# Fitting a nanobody to a DUF4253 protein

A surface that mixes oily side chains with charged ones poses an awkward chemical problem. Covering the oily groups releases water and is generally favorable, but taking water away from a nearby charge is costly unless that charge finds a partner. This was the problem at a helical site on our target, a DUF4253 domain-containing protein from Bacteroidales.

The target sequence was: MLLQTIIDIAAKCGWSVTVSVIDIDCTAFDFRRRTRSGVPFCFCADMTGGNPATLLDEILSFIDAFQPSTFARQWCELSGAGDSLEARALAEMDDMRTEAWLLAVELSETIASPERRTPPWHIWN

The starting nanobody was: QLQLVESGGGLVQAGGSMRLSCAASRNIDLYVTGWHRQAPGKQRELVAKIFRKRIEYADSVKGRFTISRDNTKNTVYLQMNSLKVEDTAVYYCAATDIRTLERYWGQGTQVTVSS

Predicted complex (target, then binder):
């Protein structure tokens, strides 16, 4: 149920997901999609102890470490592409960071929320 | 802590229009913002949300409702057209910080659609 819920939410956000049970305490998730120009993009995040908050923390850690400008520059340098392609690569990598952010938010609203009938003014809902 | 204040609710005849506003106490550039609603006896449901150029609507409101954001006013809007009695609910503004995933809610504003 929880694993399928994560897969279904990710699919709504445009990500395909591969789930691997590493051991009884660790489940790995490979989130994959393509950029607008068709370049494969993926990242991995683990869930420890069946606790979805740990998965969310790992997704946020990936996003924090991911810098679109650095990745776009490295891609252009490694591929031999000129400066004219760096701006496009930057925009596509920023799009991927945005999509990962939206994935984390959507997951947090569904799998990590304790209750959704809370009234306004409560500090946590 | 982010504070959200809704305005614009009230009574409207079916087929009418209404615009809800949600003023945020600080810059919302790093928040996914949107609207949820809760009708009597039903669960709270997403109506619409917006972050940067990404917008999502519930199927029941597509084509009738439009979410938008004014960055200079830190305000999120919900334009509701072609209102139906089924749209009657308390509407809540919501914002989620994309870095911490903390969520904030407004007080809610009643929207009542009469036939």
């Amino acid at each position: 149920m929880l694993l399928q819920t994560i897969i279904d939410i990710a699919a709504k956000c445009g990500w395909s997901v591969t789930v691997s049970v590493i051991d009884i305490d660790c489940t790995a998730f490979d989130f994959r999609r393509r950029t607008r120009s068709g370049v494969p993009f993926c990242f991995c995040a683990d869930m420890t102890g069946g606790n979805p908050a740990t998965l969310l923390d790992e997704i946020l850690s990936f996003i924090d470490a991911f810098q679109p400008s650095t990745f776009a520059r490295q891609w252009c340098e490694l591929s031999g592409a000129g400066d004219s392609l760096e701006a496009r690569a930057l925009a596509e990598m920023d799009d991927m960071r945005t999509e990962a952010w939206l994935l984390a938010v959507e997951l947090s609203e569904t799998i990590a929320s304790p209750e959704r009938r809370t009234p306004p003014w409560h500090i946590w809902n | 802590q982010l504070q959200l204040v809704e305005s614009g609710g009230g009574l409207v005849q079916a087929g009418g229009s209404m615009r809800l506003s949600c003023a945020a106490s600080r810059n919302i550039d790093l928040y996914v913002t949107g609207w949820h609603r809760q009708a009597p006896g039903k669960q709270r449901e997403l109506v619409a949300k917006i972050f940067r150029k990404r917008i999502e609507y519930a199927d029941s409101v597509k084509g009738r409702f439009t979410i938008s954001r004014d960055n200079t006013k830190n305000t999120v809007y919900l334009q509701m057209n072609s209102l139906k009695v089924e749209d009657t609910a308390v509407y809540y503004c919501a914002a989620t910080d994309i870095r911490t995933l903390e969520r904030y809610w407004g007080q809610g504003t009643q929207v009542t659609v009469s036939s």

Each design was made from the best one so far, the parent sequence, and compared with it. Every structure, and every gain, loss or tie, was computed rather than measured. Residues are numbered sequentially along each chain, not by an antibody scheme.

## K49D/F51Y/R103A

We began with K49D and F51Y in the binder's CDR2 loop and R103A in CDR3. The starting nanobody could not be placed reliably on the target, so the old residues had no assignable partners. Binding-wise, the variant was predicted to be impaired. It had no dependable placement either, leaving no contacts to explain the result, and the start remained the parent sequence.

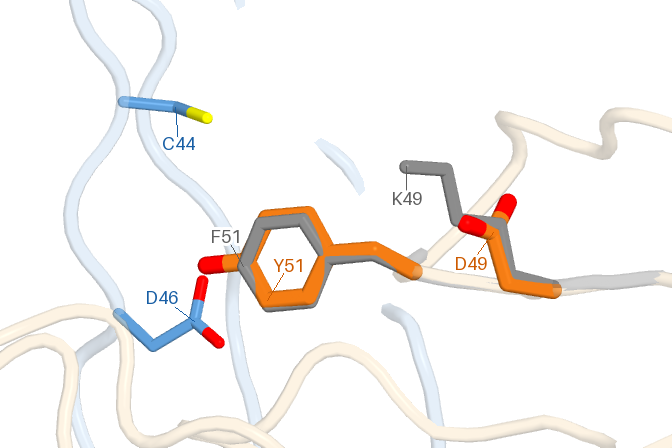
F51Y and K49D near target C44 and D46, with the old binder laid onto the new pose, old side chains gray, new ones orange and target residues blue. Here and below, any dashes link polar atoms that lie close in one sampled model; the text goes by what most predictions agree on, which may be fewer bonds.

## I98V/L101F/R103P

The changes I98V/L101F/R103P all fell in CDR3, again at residues whose partners were unknown. This variant's predicted grip on the target was tighter than before, and it became the parent sequence.

An interface now came into view. Binder V98 rested against target W101 and V105, while binder F101 settled among target L56, L60, A104, V105 and S108. The proline made no lasting contact. Covering that largely nonpolar surface plausibly helped, although no single change could take the credit.

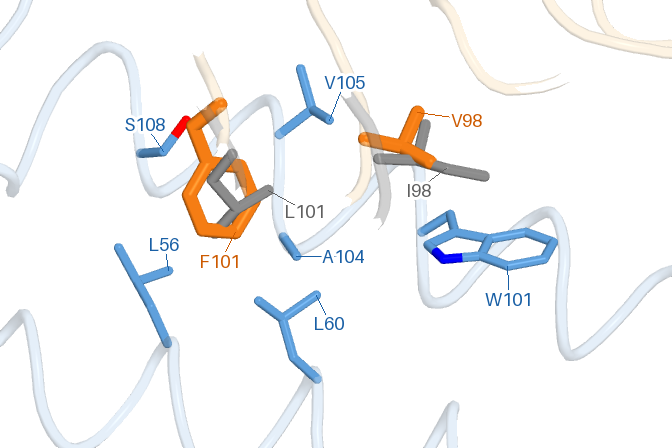
L101F and I98V beside target L56, L60, W101, A104, V105 and S108.

## P103R

P103R put arginine back in place of the CDR3 proline, which had no steady partner. Given this change, the binder was expected to bind the target better, and the arginine was carried forward. The pose shifted, and binder R103 formed a salt bridge with target E109. That pairing, which proline cannot offer, was the likeliest source of the gain, though a freer backbone may also have mattered.

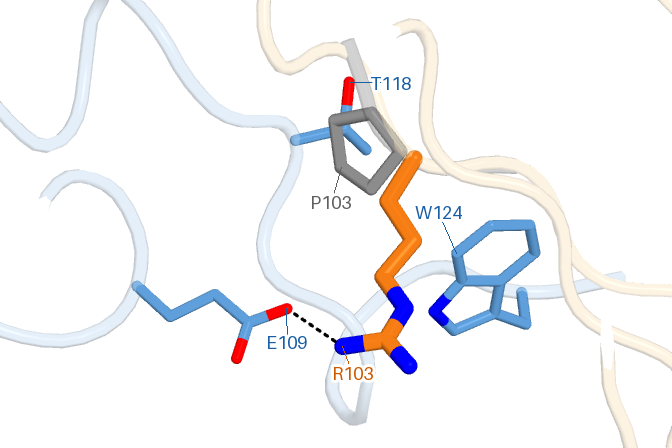
P103R with target E109, T118 and W124.

## R52H/R99I/R103W

R52H/R99I/R103W replaced three binder arginines. In CDR2, R52 had paired with target D94, hydrogen-bonded to target T98 and lain against target T98 and W101, despite the like charge of target R97 nearby. In CDR3, R99 had grazed target L60, and R103 had paired with target E109.

Following these changes, the modelled complex was far less stable. The binder could no longer be placed with confidence, perhaps because both loops had given up salt bridges.

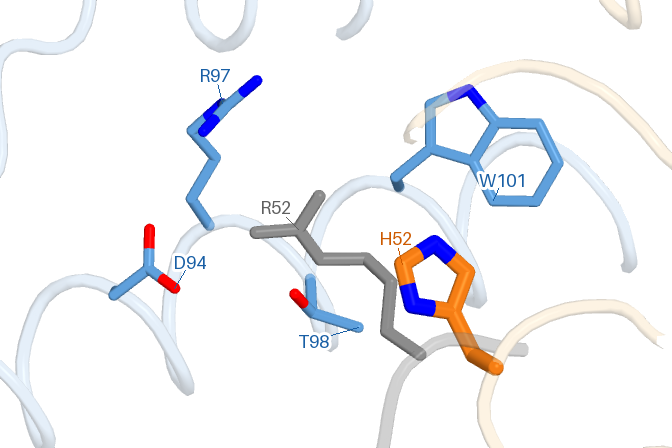
R52H among target D94, R97, T98 and W101.

## L30Y/R54N/V98N

L30Y/R54N/V98N reached into every binding loop. L30 in CDR1 had leaned on target W101, R54 in CDR2 had paired with target E99 and touched target L102, and V98 in CDR3 had covered target W101 and V105. In terms of predicted binding, the variant was severely impaired.

No trustworthy pose emerged. Asparagine removed a charge at one position and brought a polar amide to an oily patch at the other. Either could have hurt, as could the bulkier tyrosine.

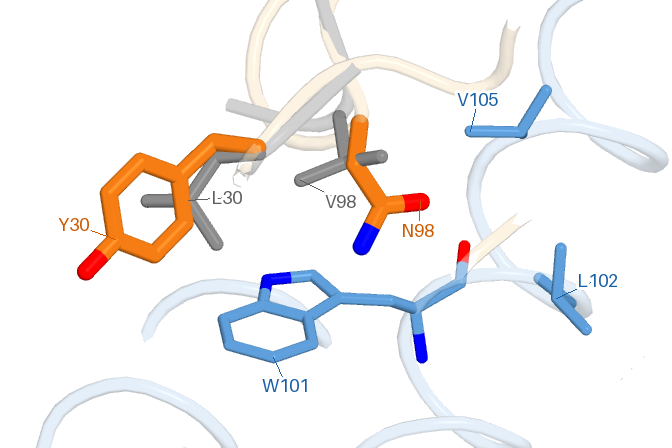
V98N and L30Y, laid onto the earlier design's pose, near target W101, L102 and V105.

## L30F/R52V/F101L

L30F/R52V/F101L altered the binder's leucine beside target W101, its arginine paired with target D94, and its phenylalanine in the patch around target L56 and L60. The computed grip was much looser than before.

Binder F30 and L101 kept their predecessors' partners, and binder V32 and T96 gained contact with target V105. However, binder V52 touched only target T98, and binder R54 stopped packing against target E99. The lost polar contacts of R52 were the leading suspect, though this design did not isolate them.

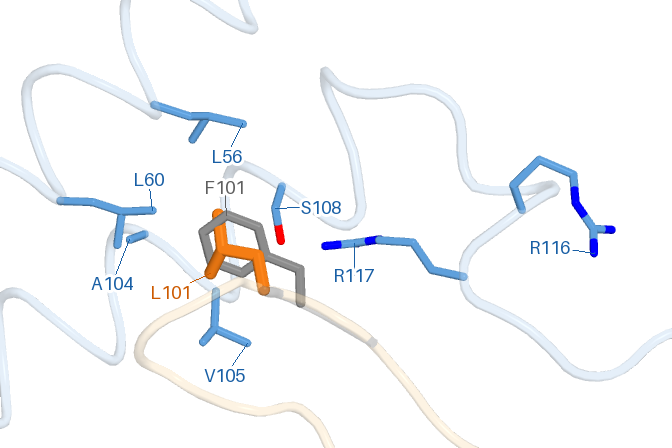
F101L amid target L56, L60, A104, V105 and S108.

## R99S/F101I/R103I

In CDR3, R99S/F101I/R103I replaced the arginine brushing target L60, the ring in the nonpolar patch, and the arginine paired with target E109. With these changes, the binder was expected to bind far worse. Its position became uncertain, so any explanation was tentative: isoleucine could not pair with glutamate, and its branching near the backbone may have fitted the patch poorly.

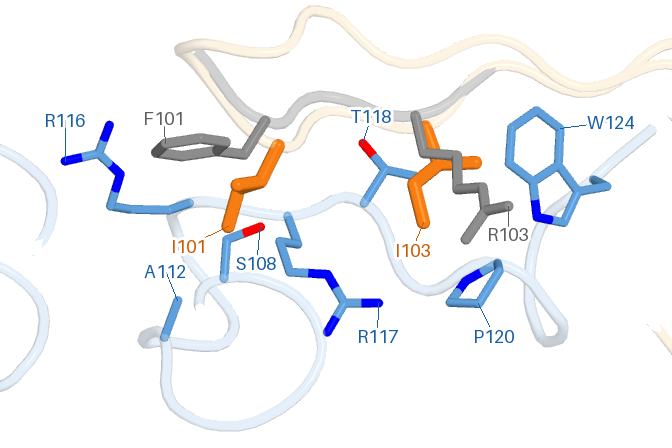
F101I and R103I, superimposed on the earlier design's pose, near target S108, A112, R116, R117 and W124.

## K53D

K53D reversed the charge of a CDR2 lysine that had formed a salt bridge with target D95. After this change, the complex was predicted to be about equally stable, and the parent sequence stayed as it was.

Binder D53 sat near the like charge of target D95 but paired with target R36. Binder R54 took over the bridge to D95, while itself coming close to R36, and binder V32 met target V105. These gains and penalties apparently cancelled.

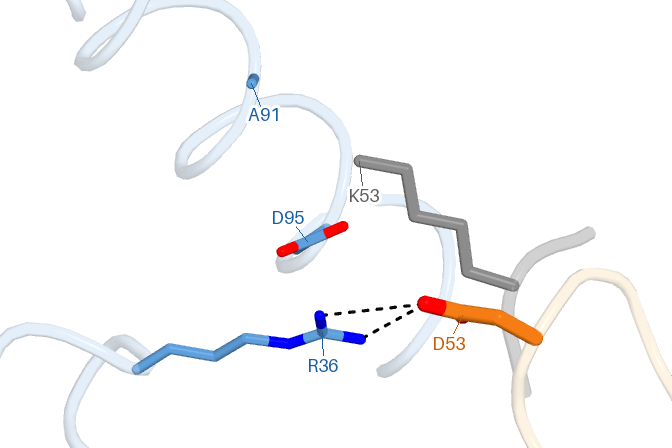
K53D with target R36, A91 and D95.

## L30S/V98S/F101L

L30S/V98S/F101L put serines at the binder positions flanking target W101, of which V98 had also touched target V105, and put leucine in the nonpolar patch. As far as binding went, the variant was computed to be greatly impaired.

Binder S30 had no consistent contact, and S98 kept target W101 but lost V105. Binder L101 retained the ring's partners. Fresh packing by binder V32, T96 and R103 did not make up the difference, which suggested that small polar side chains covered the tryptophan's surroundings poorly.

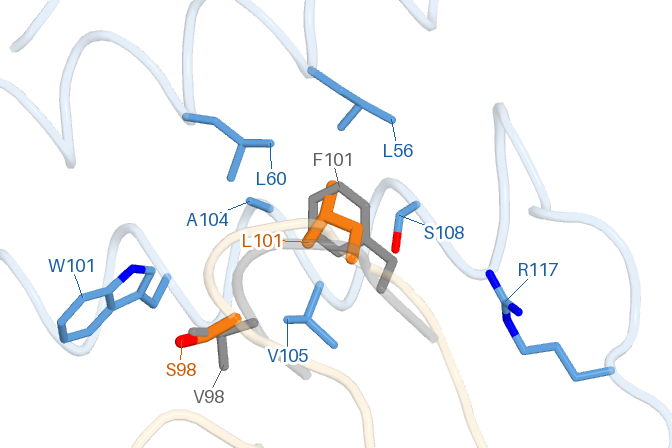
F101L and V98S against target L56, L60, W101, A104, V105 and S108.

## Y104V

Y104V shortened a CDR3 tyrosine that had no regular contact with the target. The predicted grip was neither appreciably tighter nor looser, and the change was not kept. Valine found no partner either, so this side chain probably contributed little to the interface.

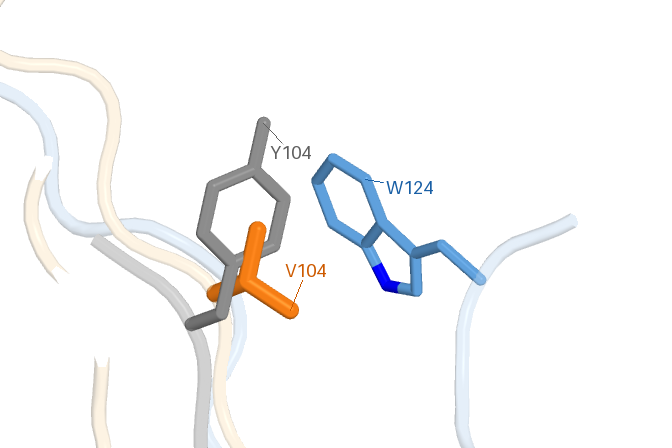
Y104V shown with target W124.

## R103L

R103L exchanged only the CDR3 arginine that paired with target E109. Given leucine there, the binder was predicted to bind far worse, and it had no convincing placement. Losing the charge pair probably contributed. Yet the earlier proline design had held a pose without that bridge, so leucine may have carried a further cost that the contacts did not reveal.

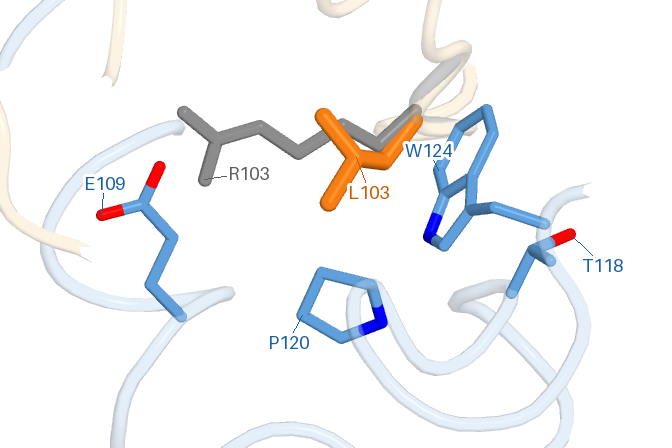
R103L, laid onto the earlier design's pose, with target E109, T118, P120 and W124.

## R52F/K53R/Y104W

R52F/K53R/Y104W changed the CDR2 partners of target D94 and D95, along with the unengaged CDR3 tyrosine. Following these changes, the computed complex was less stable.

Binder F52 still lay against target T98 and W101, but without the salt bridge or hydrogen bond. Binder R53 kept target D95 and added a hydrogen bond to the backbone of target A91, while binder W104 remained unengaged. Elsewhere in the binder, V32 and T96 gained packing and R54 lost some. As with valine, packing alone at position 52 seemed a poor substitute for arginine's polar contacts.

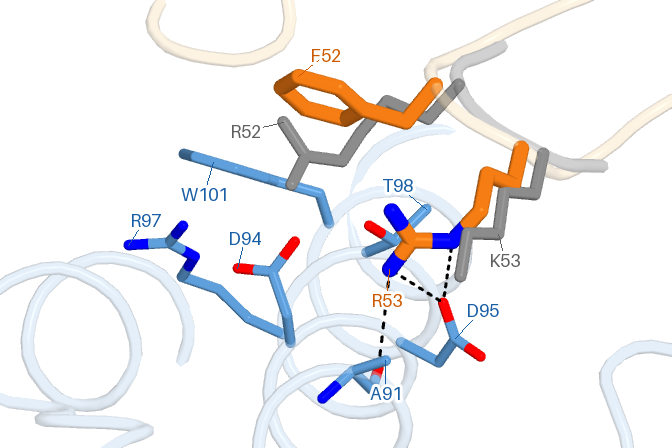
R52F and K53R beside target A91, D94, D95, R97, T98 and W101.

## F101Y/R103K/Y104N

Within CDR3, F101Y/R103K/Y104N added a hydroxyl to the ring in the nonpolar patch, swapped the partner of target E109 for lysine, and replaced the idle tyrosine. Binding-wise, the variant was predicted to be heavily impaired, and no reliable pose was found. Burying a hydroxyl may have been costly, or lysine may have lacked arginine's reach and hydrogen-bonding geometry.

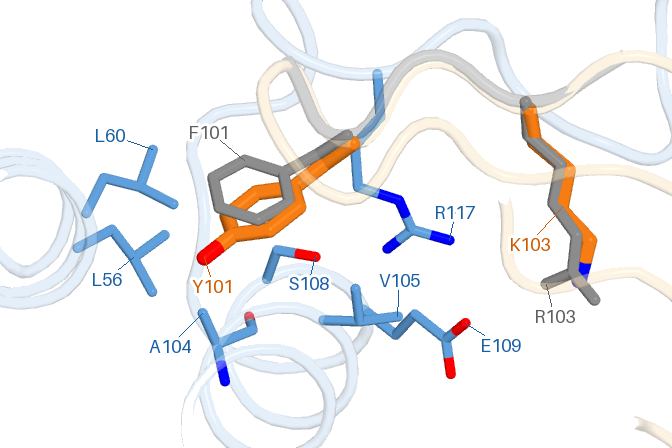
F101Y and R103K, superimposed on the earlier design's pose, near target L56, L60, V105, S108 and E109.

## T96L/F101L/R103Y

T96L/F101L/R103Y replaced a CDR3 threonine that had skimmed target V105 and E109, together with the ring in the patch and the arginine bridging to E109. The modelled grip was looser than before.

Binder L96 packed against target V105, but binder L101 reached only target L60, V105 and S108. Binder Y103 hydrogen-bonded to target E109 and lay against it and target R116 and R117. Binder R44 gained a hydrogen bond to the backbone of R117, while binder R52 came off target W101. The new contacts seemingly could not repay the lost salt bridge and packing.

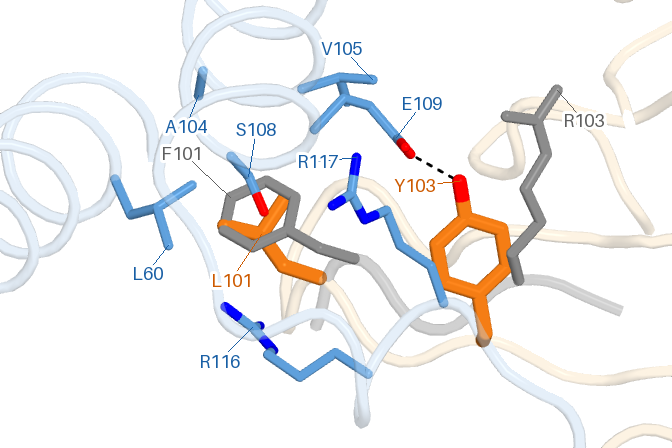
F101L and R103Y with target L60, V105, S108, E109, R116 and R117.

## L30F/K53D/F101L

L30F/K53D/F101L changed the CDR1 leucine on target W101, the CDR2 lysine paired with target D95, and the CDR3 ring in the patch. With this combination, the binder was expected to bind better, and it became the parent sequence.

The pose shifted. Binder F30 and L101 kept their predecessors' partners, and D53 had no steady one. Binder R54 gained a salt bridge to target D95 and a hydrogen bond to its backbone, and binder V32 reached target V105. Since K53D alone had been roughly neutral, the gain may have come from a better combined fit. L30F/F101L had fared far worse alongside R52V, which strengthened the case for that arginine.

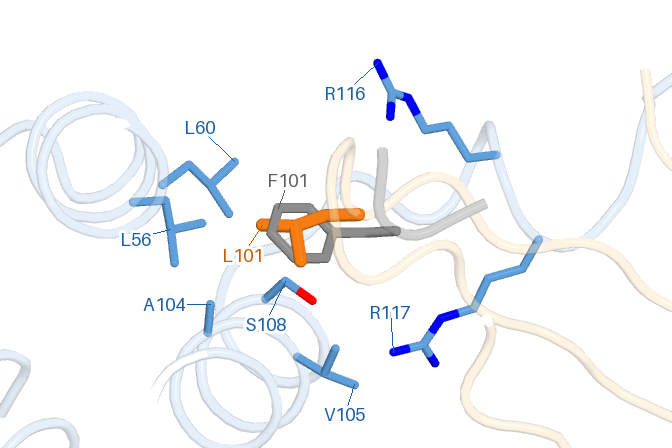
F101L among target L56, L60, A104, V105 and S108.

## V98L/R99N/E102D

In CDR3, V98L/R99N/E102D enlarged the valine on target W101 and V105 and changed residues that had only brushed target L60 and R116, respectively. After these changes, the predicted complex was far less stable, and the binder's placement was unresolved. Leucine may have crowded a space suited to valine, although the other changes could have disturbed the loop.

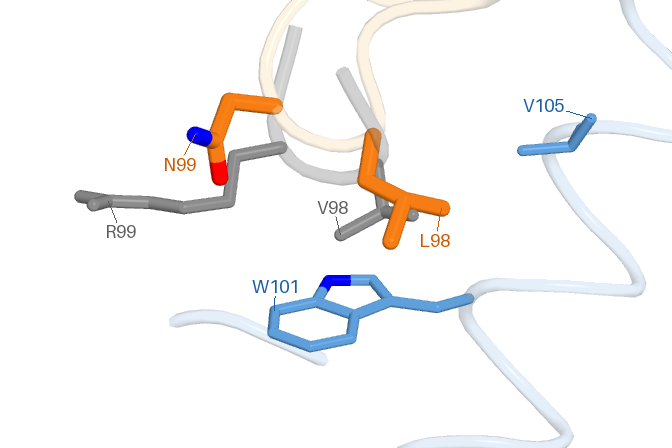
V98L and R99N near target W101 and V105.

## What the predictions favored

The best design overall was the one produced by L30F/K53D/F101L. It differed from the start by L30F/K53D/I98V, had a confidently modelled interface, and was predicted to bind far better.

Its sequence was: QLQLVESGGGLVQAGGSMRLSCAASRNIDFYVTGWHRQAPGKQRELVAKIFRDRIEYADSVKGRFTISRDNTKNTVYLQMNSLKVEDTAVYYCAATDVRTLERYWGQGTQVTVSS

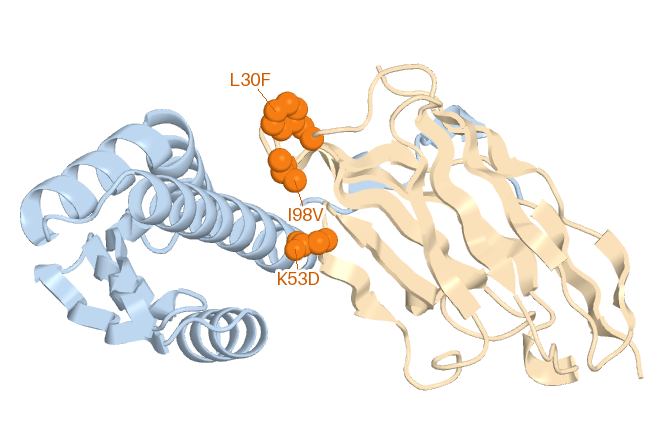
The whole final complex, with the target pale blue, the binder pale orange and side chains that differ from the start as orange spheres.

The predictions favored a nonpolar center. Binder F30, F51 and V98 gathered around target W101, while binder V32, T96 and V98 covered target V105. Either leucine or phenylalanine at binder position 101 could occupy the patch by target L56 and L60, depending on the rest of the design.

Around that center, they favored arginines facing acids: binder R52 with target D94, binder R54 with target D95 and E99, and binder R103 with target E109, the pairing best supported by single changes. Binder K49 and E56 added bridges to target E106 and K12, respectively. Binder positions 53 and 104 were more forgiving.

The clearest thing to avoid was replacing those arginines. Designs with serine or tyrosine at binder position 30, a polar residue or leucine at 98, or isoleucine or tyrosine at 101 were also predicted to bind much worse, though these changes always came with others and their individual costs remained uncertain.